A nanobody against cytidine deaminase, trial by trial

The target is a cytidine deaminase from Actinomycetes, an enzyme that converts cytidine to uridine.

Target sequence: MPDVDWNMLRGNATQAAAGAYVPYSRFAVGAAALVDDGRVVTGCNVENVSYGLTLCAECAVVCALHSTGGGRLLALACVDGHGSVLMPCGRCRQVLLEHGGSELLIDHPVRPRRLGDLLPDAFGLDDLPRERR

The binder is a nanobody, with three variable loops (CDR1, CDR2 and CDR3) on a supporting framework. Both chains are numbered sequentially.

Starting design: QVQLVESGGGLVQAGGSLRLSCAASGFYLSKDNMAWYRQAPGKEREWVAAITSEEDKLRYADSVKGRFTISRDNAKNTVYLQMNSLKPEDTAVYYCNVVVRYTKEKFGLYWGQGTQVTVSA

Predicted structure:
């Protein structure tokens, strides 16, 4: 099994949570992910008064992945402002699927989980008509 | 059976240079991505630099851009980190890391045991 340094990812995620913009909920979230080229990329949540427009920490991680060179995510940890492990919400699980696939390892209080086990039968590229190529 | 061994650490004055080496065995560097990380006292590891297996794409953390250079020698199965213009803030144990791709969906992660770098004022 991969030797992911989960303490490192949680620590980096906790540092990222300090930058969160959360004037409404006061609930800061940070995320950190290992990239297939060995980078670590981070992000924090950014709330909007219209909650449907809130940007989650995991989305910020995906943005950081591509703005710093692209690649695929191998492992991701998400934490609150105190460093306690959080599971991604359903929307963020779908976002992460495109950038890490079903084998992306997601931090968990008990043991790491495969993203595919957290999002069974997910909509993906294979569900698009072939004429789109 | 995959092993990574770092060397080249030591004590150096600020402004100085060191070259770290990471010798690999049990796999071929030419097929796998490599990175350097560091861990300062009381902190978690942080990523420093990365080099990809193909086309040798280079990535650097903002804190080291322009001062550090990652490279590799596939014939020696070794990755290097040339560290110039060193600062006391660069003091840390430096680790190399490899991501070994077994299949499209399976990978391995391996770490070396680290080499100490100390930068004095």
């Amino acid at each position: 099994m991969p030797d992911v340094d989960w303490n490192m990812l949680r620590g980096n995620a906790t540092q990222a949570a300090a930058g969160a913009y959360v004037p409404y909920s006061r609930f800061a979230v940070g995320a950190a992910a290992l990239v297939d080229d060995g980078r670590v990329v981070t992000g924090c949540n950014v709330e909007n008064v219209s909650y449907g427009l809130t940007l989650c920490a995991e989305c910020a991680v995906v943005c950081a992945l591509h703005s710093t060179g692209g690649g695929r995510l191998l492992a991701l940890a998400c934490v609150d402002g105190h460093g306690s492990v959080l599971m991604p919400c359903g929307r963020c699980r779908q976002v992460l699927l495109e950038h890490g696939g079903s084998e992306l390892l997601i931090d968990h209080p008990v043991r790491p989980r495969r993203l595919g086990d957290l999002l069974p039968d997910a909509f993906g590229l294979d569900d698009l008509p072939r004429e789109r190529r | 059976q995959v092993q990574l061994v770092e060397s080249g650490g030591g004590l150096v004055q600020a402004g100085g240079s060191l070259r770290l080496s990471c010798a690999a065995s049990g796999f071929y560097l030419s097929k796998d991505n490599m990175a350097w990380y560091r861990q300062a006292p009381g902190k978690e590891r942080e990523w420093v630099a990365a080099i990809t297996s193909e086309e040798d794409k280079l990535r650097y953390a903002d804190s080291v851009k322009g001062r550090f250079t990652i490279s590799r020698d596939n014939a020696k199965n070794t990755v290097y980190l040339q560290m110039n213009s060193l600062k006391p803030e660069d003091t840390a144990v430096y680790y190399c890391n490899v991501v070994v791709r077994y299949t499209k969906e399976k990978f391995g992660l391996y770490w070396g045991q680290g080499t100490q770098v100390t930068v004095s004022a």

The site spans the target's N-terminus, the helix carrying Met8, the strands and acidic turn from Leu34 to Val40, and a nearby patch around Leu74. All structures here are modeled, so every binding effect is a prediction rather than a measurement. Each trial replaces binder residues in the running best, which at first is the starting design.

1. In CDR3, Phe107 rests on the target's Pro2 and Leu74, while Gly108 has no lasting contact. Does tryptophan in place of Phe107, with glutamate in place of Gly108, strengthen the binder's hold? Yes, predicted binding strengthens, and both are carried forward. Trp107 also reaches the target's Leu105, and Glu108 grazes its Met1 and Pro2, although the binder's Leu109 leaves target Leu34. The larger ring may cover more nonpolar surface, but this trial cannot divide the credit.

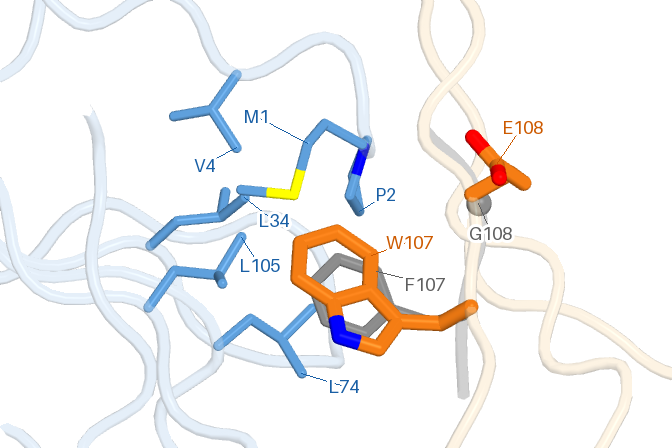
Tryptophan at 107 and glutamate at 108 near target Pro2, Leu74 and Leu105, with old side chains gray, new ones orange and target residues blue. Only one of the repeated predictions is pictured each time, with dashes for its possible hydrogen bonds; the description keeps to bonds found in a majority of the models.

2. Asp32 in CDR1 makes no steady contact; in CDR3, Val99 meets the target's Leu74 and Glu105 brushes its Glu103. With asparagine in place of Asp32, isoleucine in place of Val99 and aspartate in place of Glu105, is binding increased, decreased or unchanged? Increased, by prediction, and all three join the running best. Ile99 adds the target's Leu34 and Asp36, Asp105 settles against its Glu103, and Asn32 stays clear. Isoleucine's extra carbon plausibly fills space between the leucines, though its contribution is not isolated.

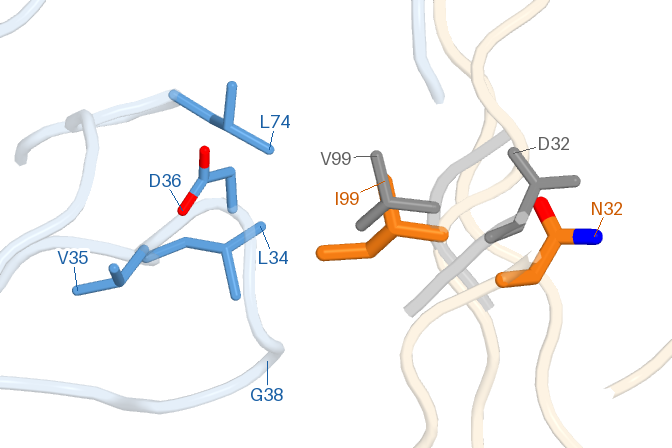
Isoleucine at 99 and asparagine at 32, with target Leu34, Asp36 and Leu74.

3. Ala50 in CDR2 skims the target's Asp37, and Ile99 lies against its Leu34, Asp36 and Leu74. If only improvements are worth making, does histidine in place of Ala50, with methionine in place of Ile99, qualify? It does not; predicted binding falls steeply. The variant has no reliable modeled position on the target, so any crowding by the ring or the longer chain is conjecture.

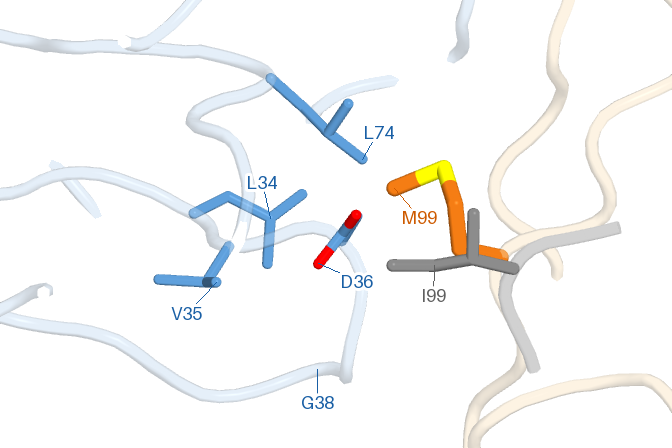
Methionine at 99, with target Leu34, Asp36 and Leu74.

4. Leu109 in CDR3 only grazes the target's Asp3 and Leu34. How is binding affected by glutamine in place of Leu109? Negatively, and by a large predicted margin. Gln109 still brushes Leu34, but the binder's Tyr37 loses the target's Met8 and Val40, and its Arg101 nears the like-charged target Arg72. Leucine may help hold CDR3 in a shape that seats the rest of the interface.

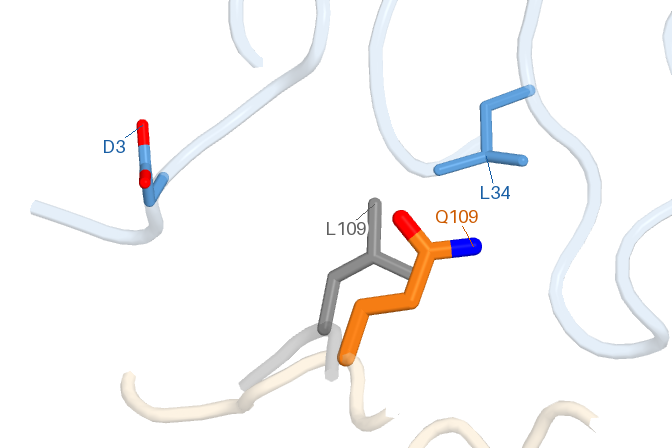
Glutamine at 109 beside target Asp3 and Leu34.

5. Ala35 in CDR1 sits on the target's Gly38, and Thr52 in CDR2 lightly touches its Asp37. Does proline in place of Ala35, with glycine in place of Thr52, compromise binding? Yes, severely in the model, so neither is kept. Pro35 retains Gly38 and Gly52 has no steady contact, while the binder's Tyr37 and Trp47 both lose target Val40. Proline and glycine each tend to disturb strands, so either could shift this face of the binder.

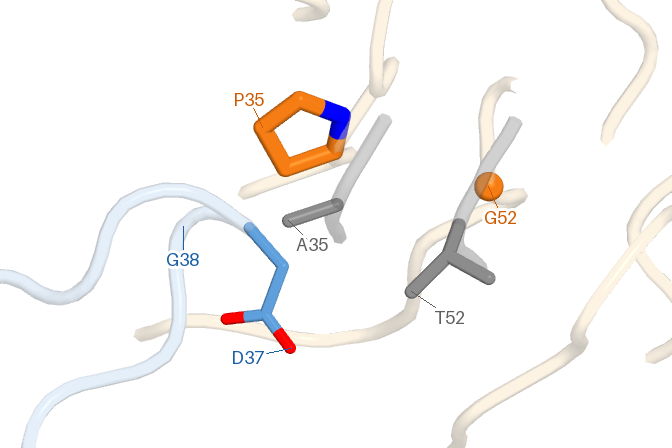
Proline at 35 and glycine at 52 near target Asp37 and Gly38.

6. Glu108 lies at the edge of the interface, brushing the target's Pro2 and Asp3. With valine in place of Glu108, does binding drop? Yes, it is predicted to drop, and glutamate stays. Val108 makes no lasting contact. A charged side chain may suit this peripheral spot, but such faint contacts explain little.

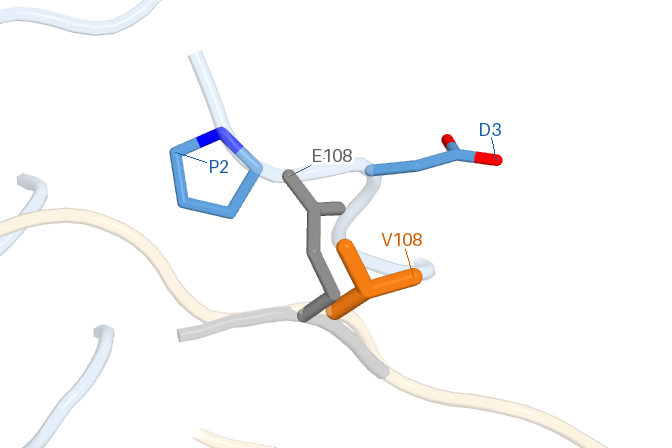
Valine at 108 near target Pro2 and Asp3.

7. Asn33 in CDR1 hydrogen-bonds to the backbone of target Asp36 and leans on Asp37. Arg59 in CDR2 forms a salt bridge with that same Asp37, lies along target Arg39 and bonds to the backbone of target Thr68 and Gly69. Does glycine in place of Asn33, with glutamate in place of Arg59, strengthen the hold? No, predicted binding is far weaker, and no dependable arrangement of the complex emerges. Glycine removes a hydrogen-bonding side chain and glutamate brings negative charge toward the acidic turn, so either could be responsible.

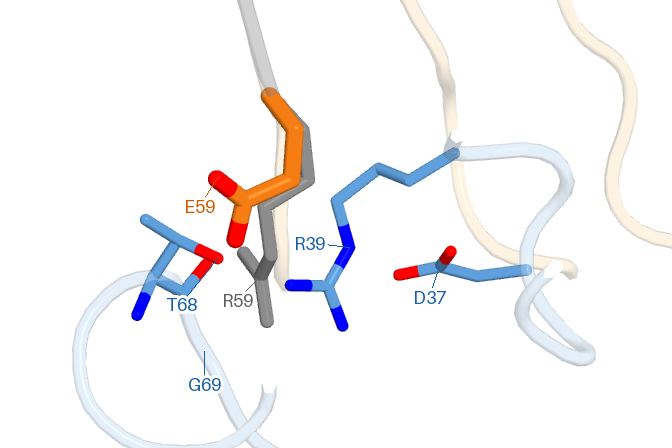
Glutamate at 59, overlaid on the earlier design's pose, with target Asp37, Arg39, Thr68 and Gly69.

8. Arg101 in CDR3 makes only glancing contact with the target's Asp36 and Leu74. With phenylalanine in place of Arg101, is binding increased, decreased or unchanged? It is predicted to increase, and this becomes the running best. Phe101 lies against both residues. The target's Arg72 also gains a backbone hydrogen bond with binder Lys104 and a salt bridge with binder Asp105. The ring probably suits Leu74, while removing a positive charge may let the loop approach Arg72.

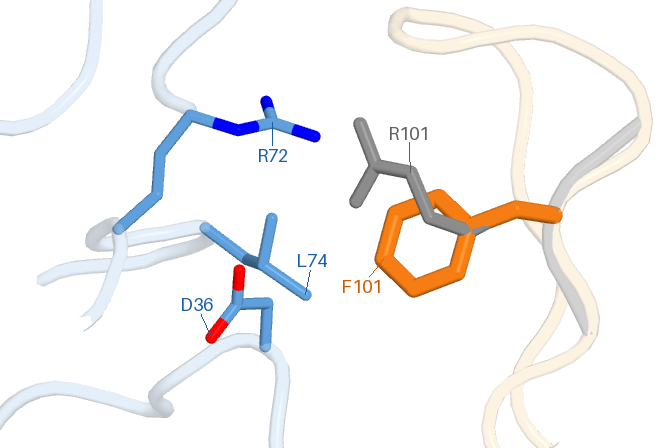
Phenylalanine at 101 with target Asp36, Arg72 and Leu74.

9. Ile99 touches the target's Leu34 and Leu74, while Asp105 pairs with its Arg72 and rests on Glu103. Would valine in place of Ile99, with lysine in place of Asp105, earn a share of a budget reserved for improvements? It would not; modeled binding goes down. Val99 no longer reaches Leu34, and Lys105 keeps Glu103 but forfeits the salt bridge. Either loss could account for the decline.

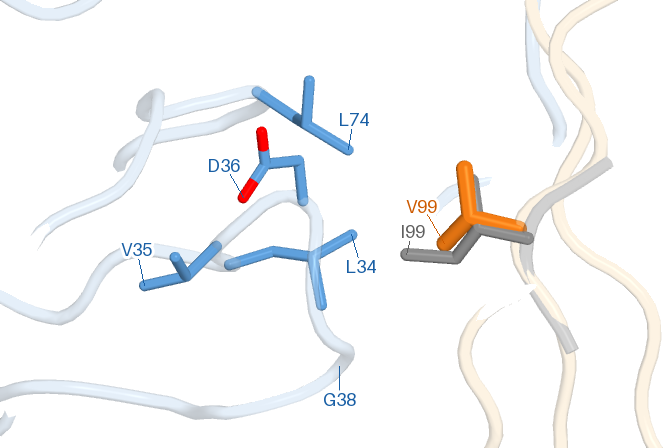
Valine at 99 with target Leu34 and Leu74.

10. Asn33 bonds to the backbone of target Asp36, while Thr52 and Leu109 skim target Asp37 and Asp3, respectively. How is binding affected by lysine in place of Asn33, arginine in place of Thr52 and histidine in place of Leu109? Very negatively, the prediction says. Arg52 forms salt bridges with Asp36 and Asp37 but nears the target's positive Arg39, and His109 meets target Leu34. Lys33 loses the backbone bond, and the salt bridges of binder Arg59 and Asp105 disappear. The new charge pairs may come at the expense of established ones.

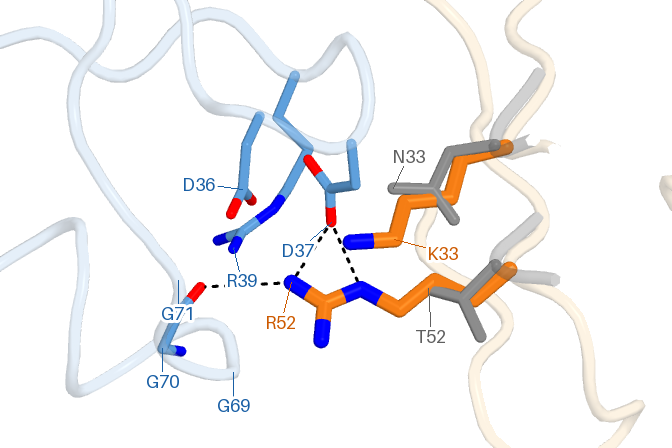
Arginine at 52 and lysine at 33 near target Asp36, Asp37 and Arg39.

11. Phe101 covers the target's Asp36 and Leu74, Asp105 pairs with its Arg72, and Leu109 grazes its Asp3. Is binding compromised by histidine in place of Phe101, glutamine in place of Asp105 and aspartate in place of Leu109? Yes, heavily by prediction, and the binder cannot be placed with confidence. Glutamine cannot form a salt bridge, and the other replacements make hydrophobic positions more polar, but their effects cannot be separated.

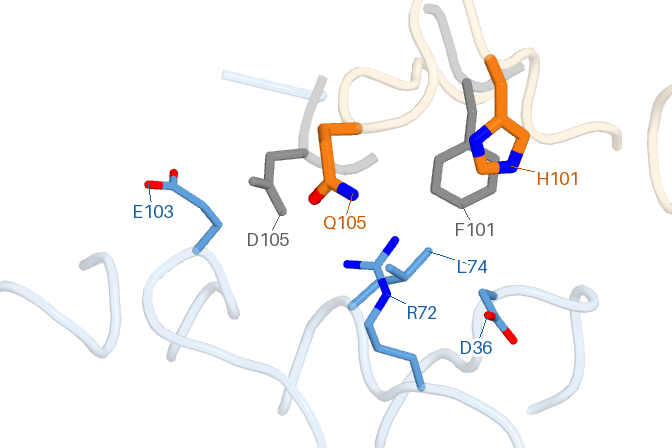
Glutamine at 105 and histidine at 101, overlaid on the earlier design's pose, with target Arg72, Leu74 and Glu103.

12. Asn33 holds the backbone of target Asp36, and Glu108 skims target Pro2 and Asp3. With lysine in place of Asn33 and tyrosine in place of Glu108, does binding drop? Yes, computed binding drops sharply. Lys33 trades the backbone bond for a salt bridge with Asp36, and Tyr108 merely brushes target Met1. A flexible charge pair may be a poor substitute for asparagine's short bond, though losing Glu108 could also matter.

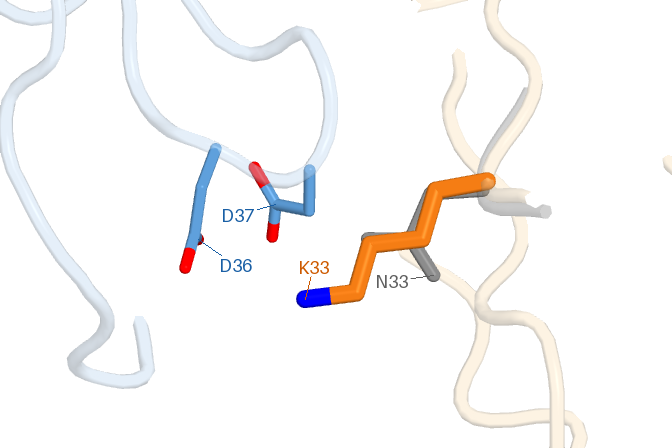
Lysine at 33 beside target Asp36 and Asp37.

13. Ala50 grazes the target's Asp37, while Arg59 pairs with it and bonds to the backbone of target Thr68 and Gly69. Does histidine in place of Ala50, with glutamine in place of Arg59, strengthen the hold? No, binding is expected to weaken. His50 hydrogen-bonds to Asp37, and Gln59 to target Arg39 and Thr68, but the salt bridge and the Gly69 bond vanish. The neutral bonds apparently do not make up for arginine's charge and reach.

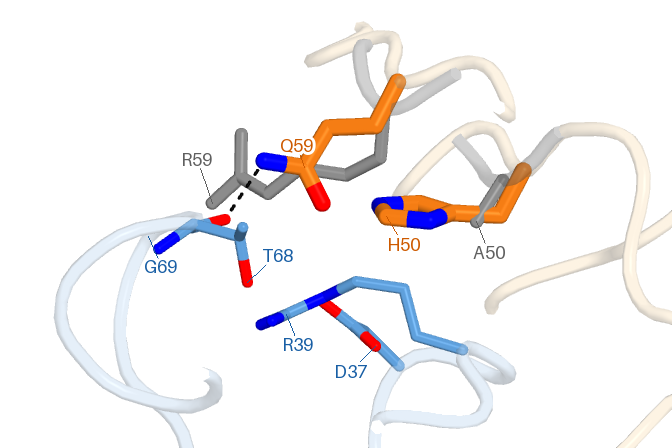
Glutamine at 59 and histidine at 50 with target Asp37, Arg39 and Thr68.

14. Trp107 now spreads over the target's Pro2, Val4, Leu34 and Leu74. With phenylalanine in place of Trp107, is binding increased, decreased or unchanged? Essentially unchanged in the model, and the running best keeps tryptophan. Phe107 retains just Pro2 and Leu74, which suggests that covering these is enough. It also cautions against crediting tryptophan for the gain in trial 1.

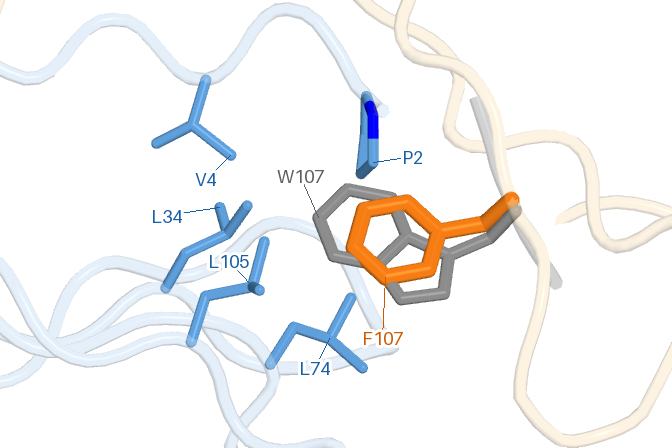
Phenylalanine at 107 with target Pro2, Val4, Leu34 and Leu74.

15. Phe101 rests on the target's Asp36 and Leu74, and Leu109 brushes its Asp3. Does valine in place of Phe101, with tryptophan in place of Leu109, qualify as an improvement worth paying for? It does not; predicted binding falls a long way. Val101 loses steady contact, Trp109 reaches target Leu34, and binder Arg45 slips off target Met8. Valine is probably too short, and tryptophan may be too bulky.

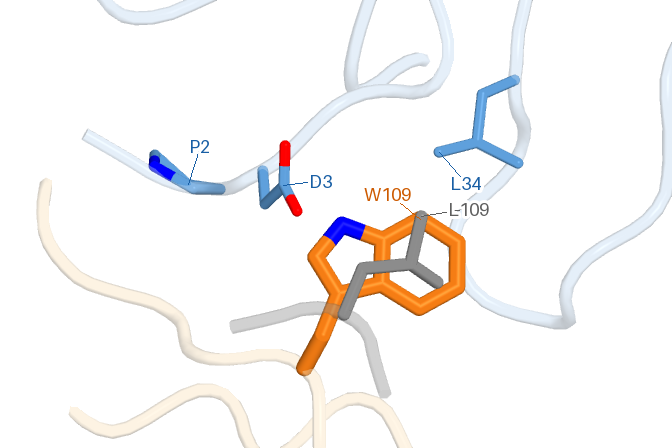
Tryptophan at 109 near target Pro2, Asp3 and Leu34.

16. Asn33 bonds to target Asp36, Ala35 sits on target Gly38, and Phe101 covers target Asp36 and Leu74. How is binding affected by serine in place of Asn33, arginine in place of Ala35 and arginine in place of Phe101? It is predicted to suffer greatly, with no trustworthy model of the complex. Arg101 reverses the favorable replacement of trial 8, and Arg35 probably lacks room against Gly38.

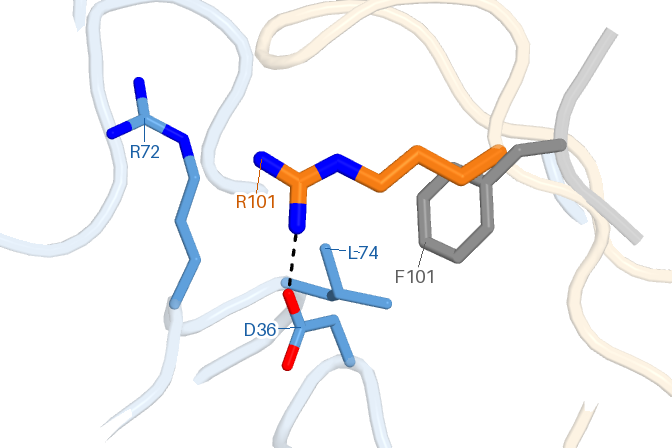
Arginine at 101 with target Asp36, Arg72 and Leu74.

17. Asn33 and Ala50 flank the target's Asp37, with Asn33 bonded to its Asp36, and Phe101 touches its Asp36 and Leu74. Does alanine in place of Asn33, with histidine in place of both Ala50 and Phe101, compromise binding? Yes, the predicted loss is large. Ala33 gives up the backbone bond to Asp36, His101 makes one, and His50 meets target Arg39. The binder's Ala35 and Trp47 lose target Gly38 and Val40, respectively, suggesting that the central face shifts.

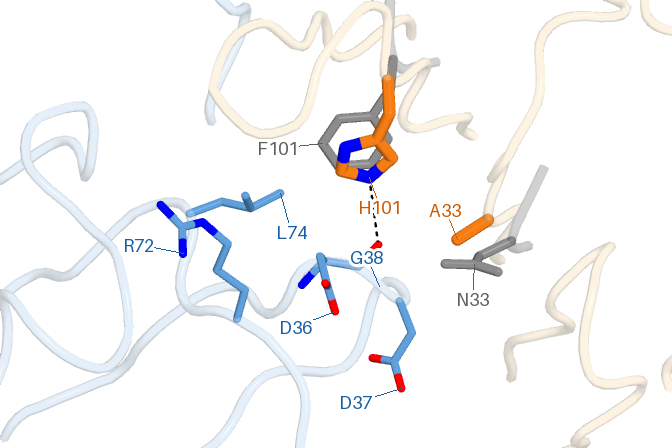
Histidine at 101 and alanine at 33 with target Asp36, Asp37 and Leu74.

The overall best is the design from trial 8, carrying Asn32, Ile99, Phe101, Asp105, Trp107 and Glu108. Its interface is confidently modeled, and it is predicted to bind far better than the starting design.

Final design: QVQLVESGGGLVQAGGSLRLSCAASGFYLSKNNMAWYRQAPGKEREWVAAITSEEDKLRYADSVKGRFTISRDNAKNTVYLQMNSLKPEDTAVYYCNVIVFYTKDKWELYWGQGTQVTVSA

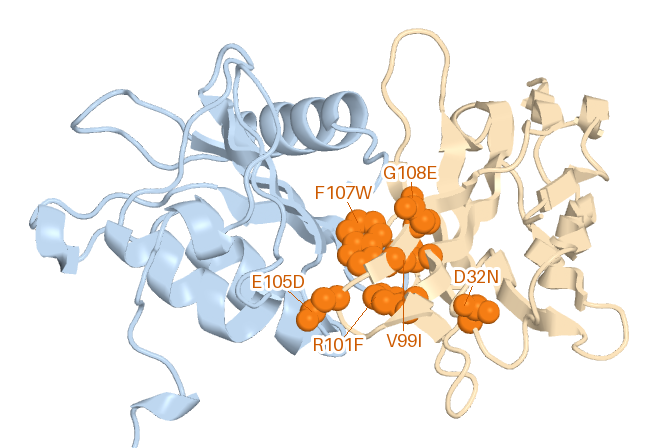
The final complex, with the target pale blue, the binder pale orange and the side chains that differ from the start as orange spheres.

The predictions favor a hydrophobic CDR3 cluster around the target's Leu74 and Leu34: isoleucine at binder position 99, phenylalanine at 101 and either tryptophan or phenylalanine at 107. Aspartate at 105 complements the target's Arg72. At the target's acidic turn, they favor Asn33 for its backbone bond and Arg59 for its salt bridge, with small Ala35 against target Gly38, although these were only replaced alongside other residues. The framework's Tyr37, Arg45 and Trp47, never varied, cover the target's Met8, Arg39 and Val40 between them.

The predictions argue against replacing Leu109 or Glu108, however lightly they touch the target. Every variant with histidine at 50 or extra positive charge at the acidic turn also fares worse, though always in combination with other replacements. New contacts are best avoided when they displace the ones already seating the binder.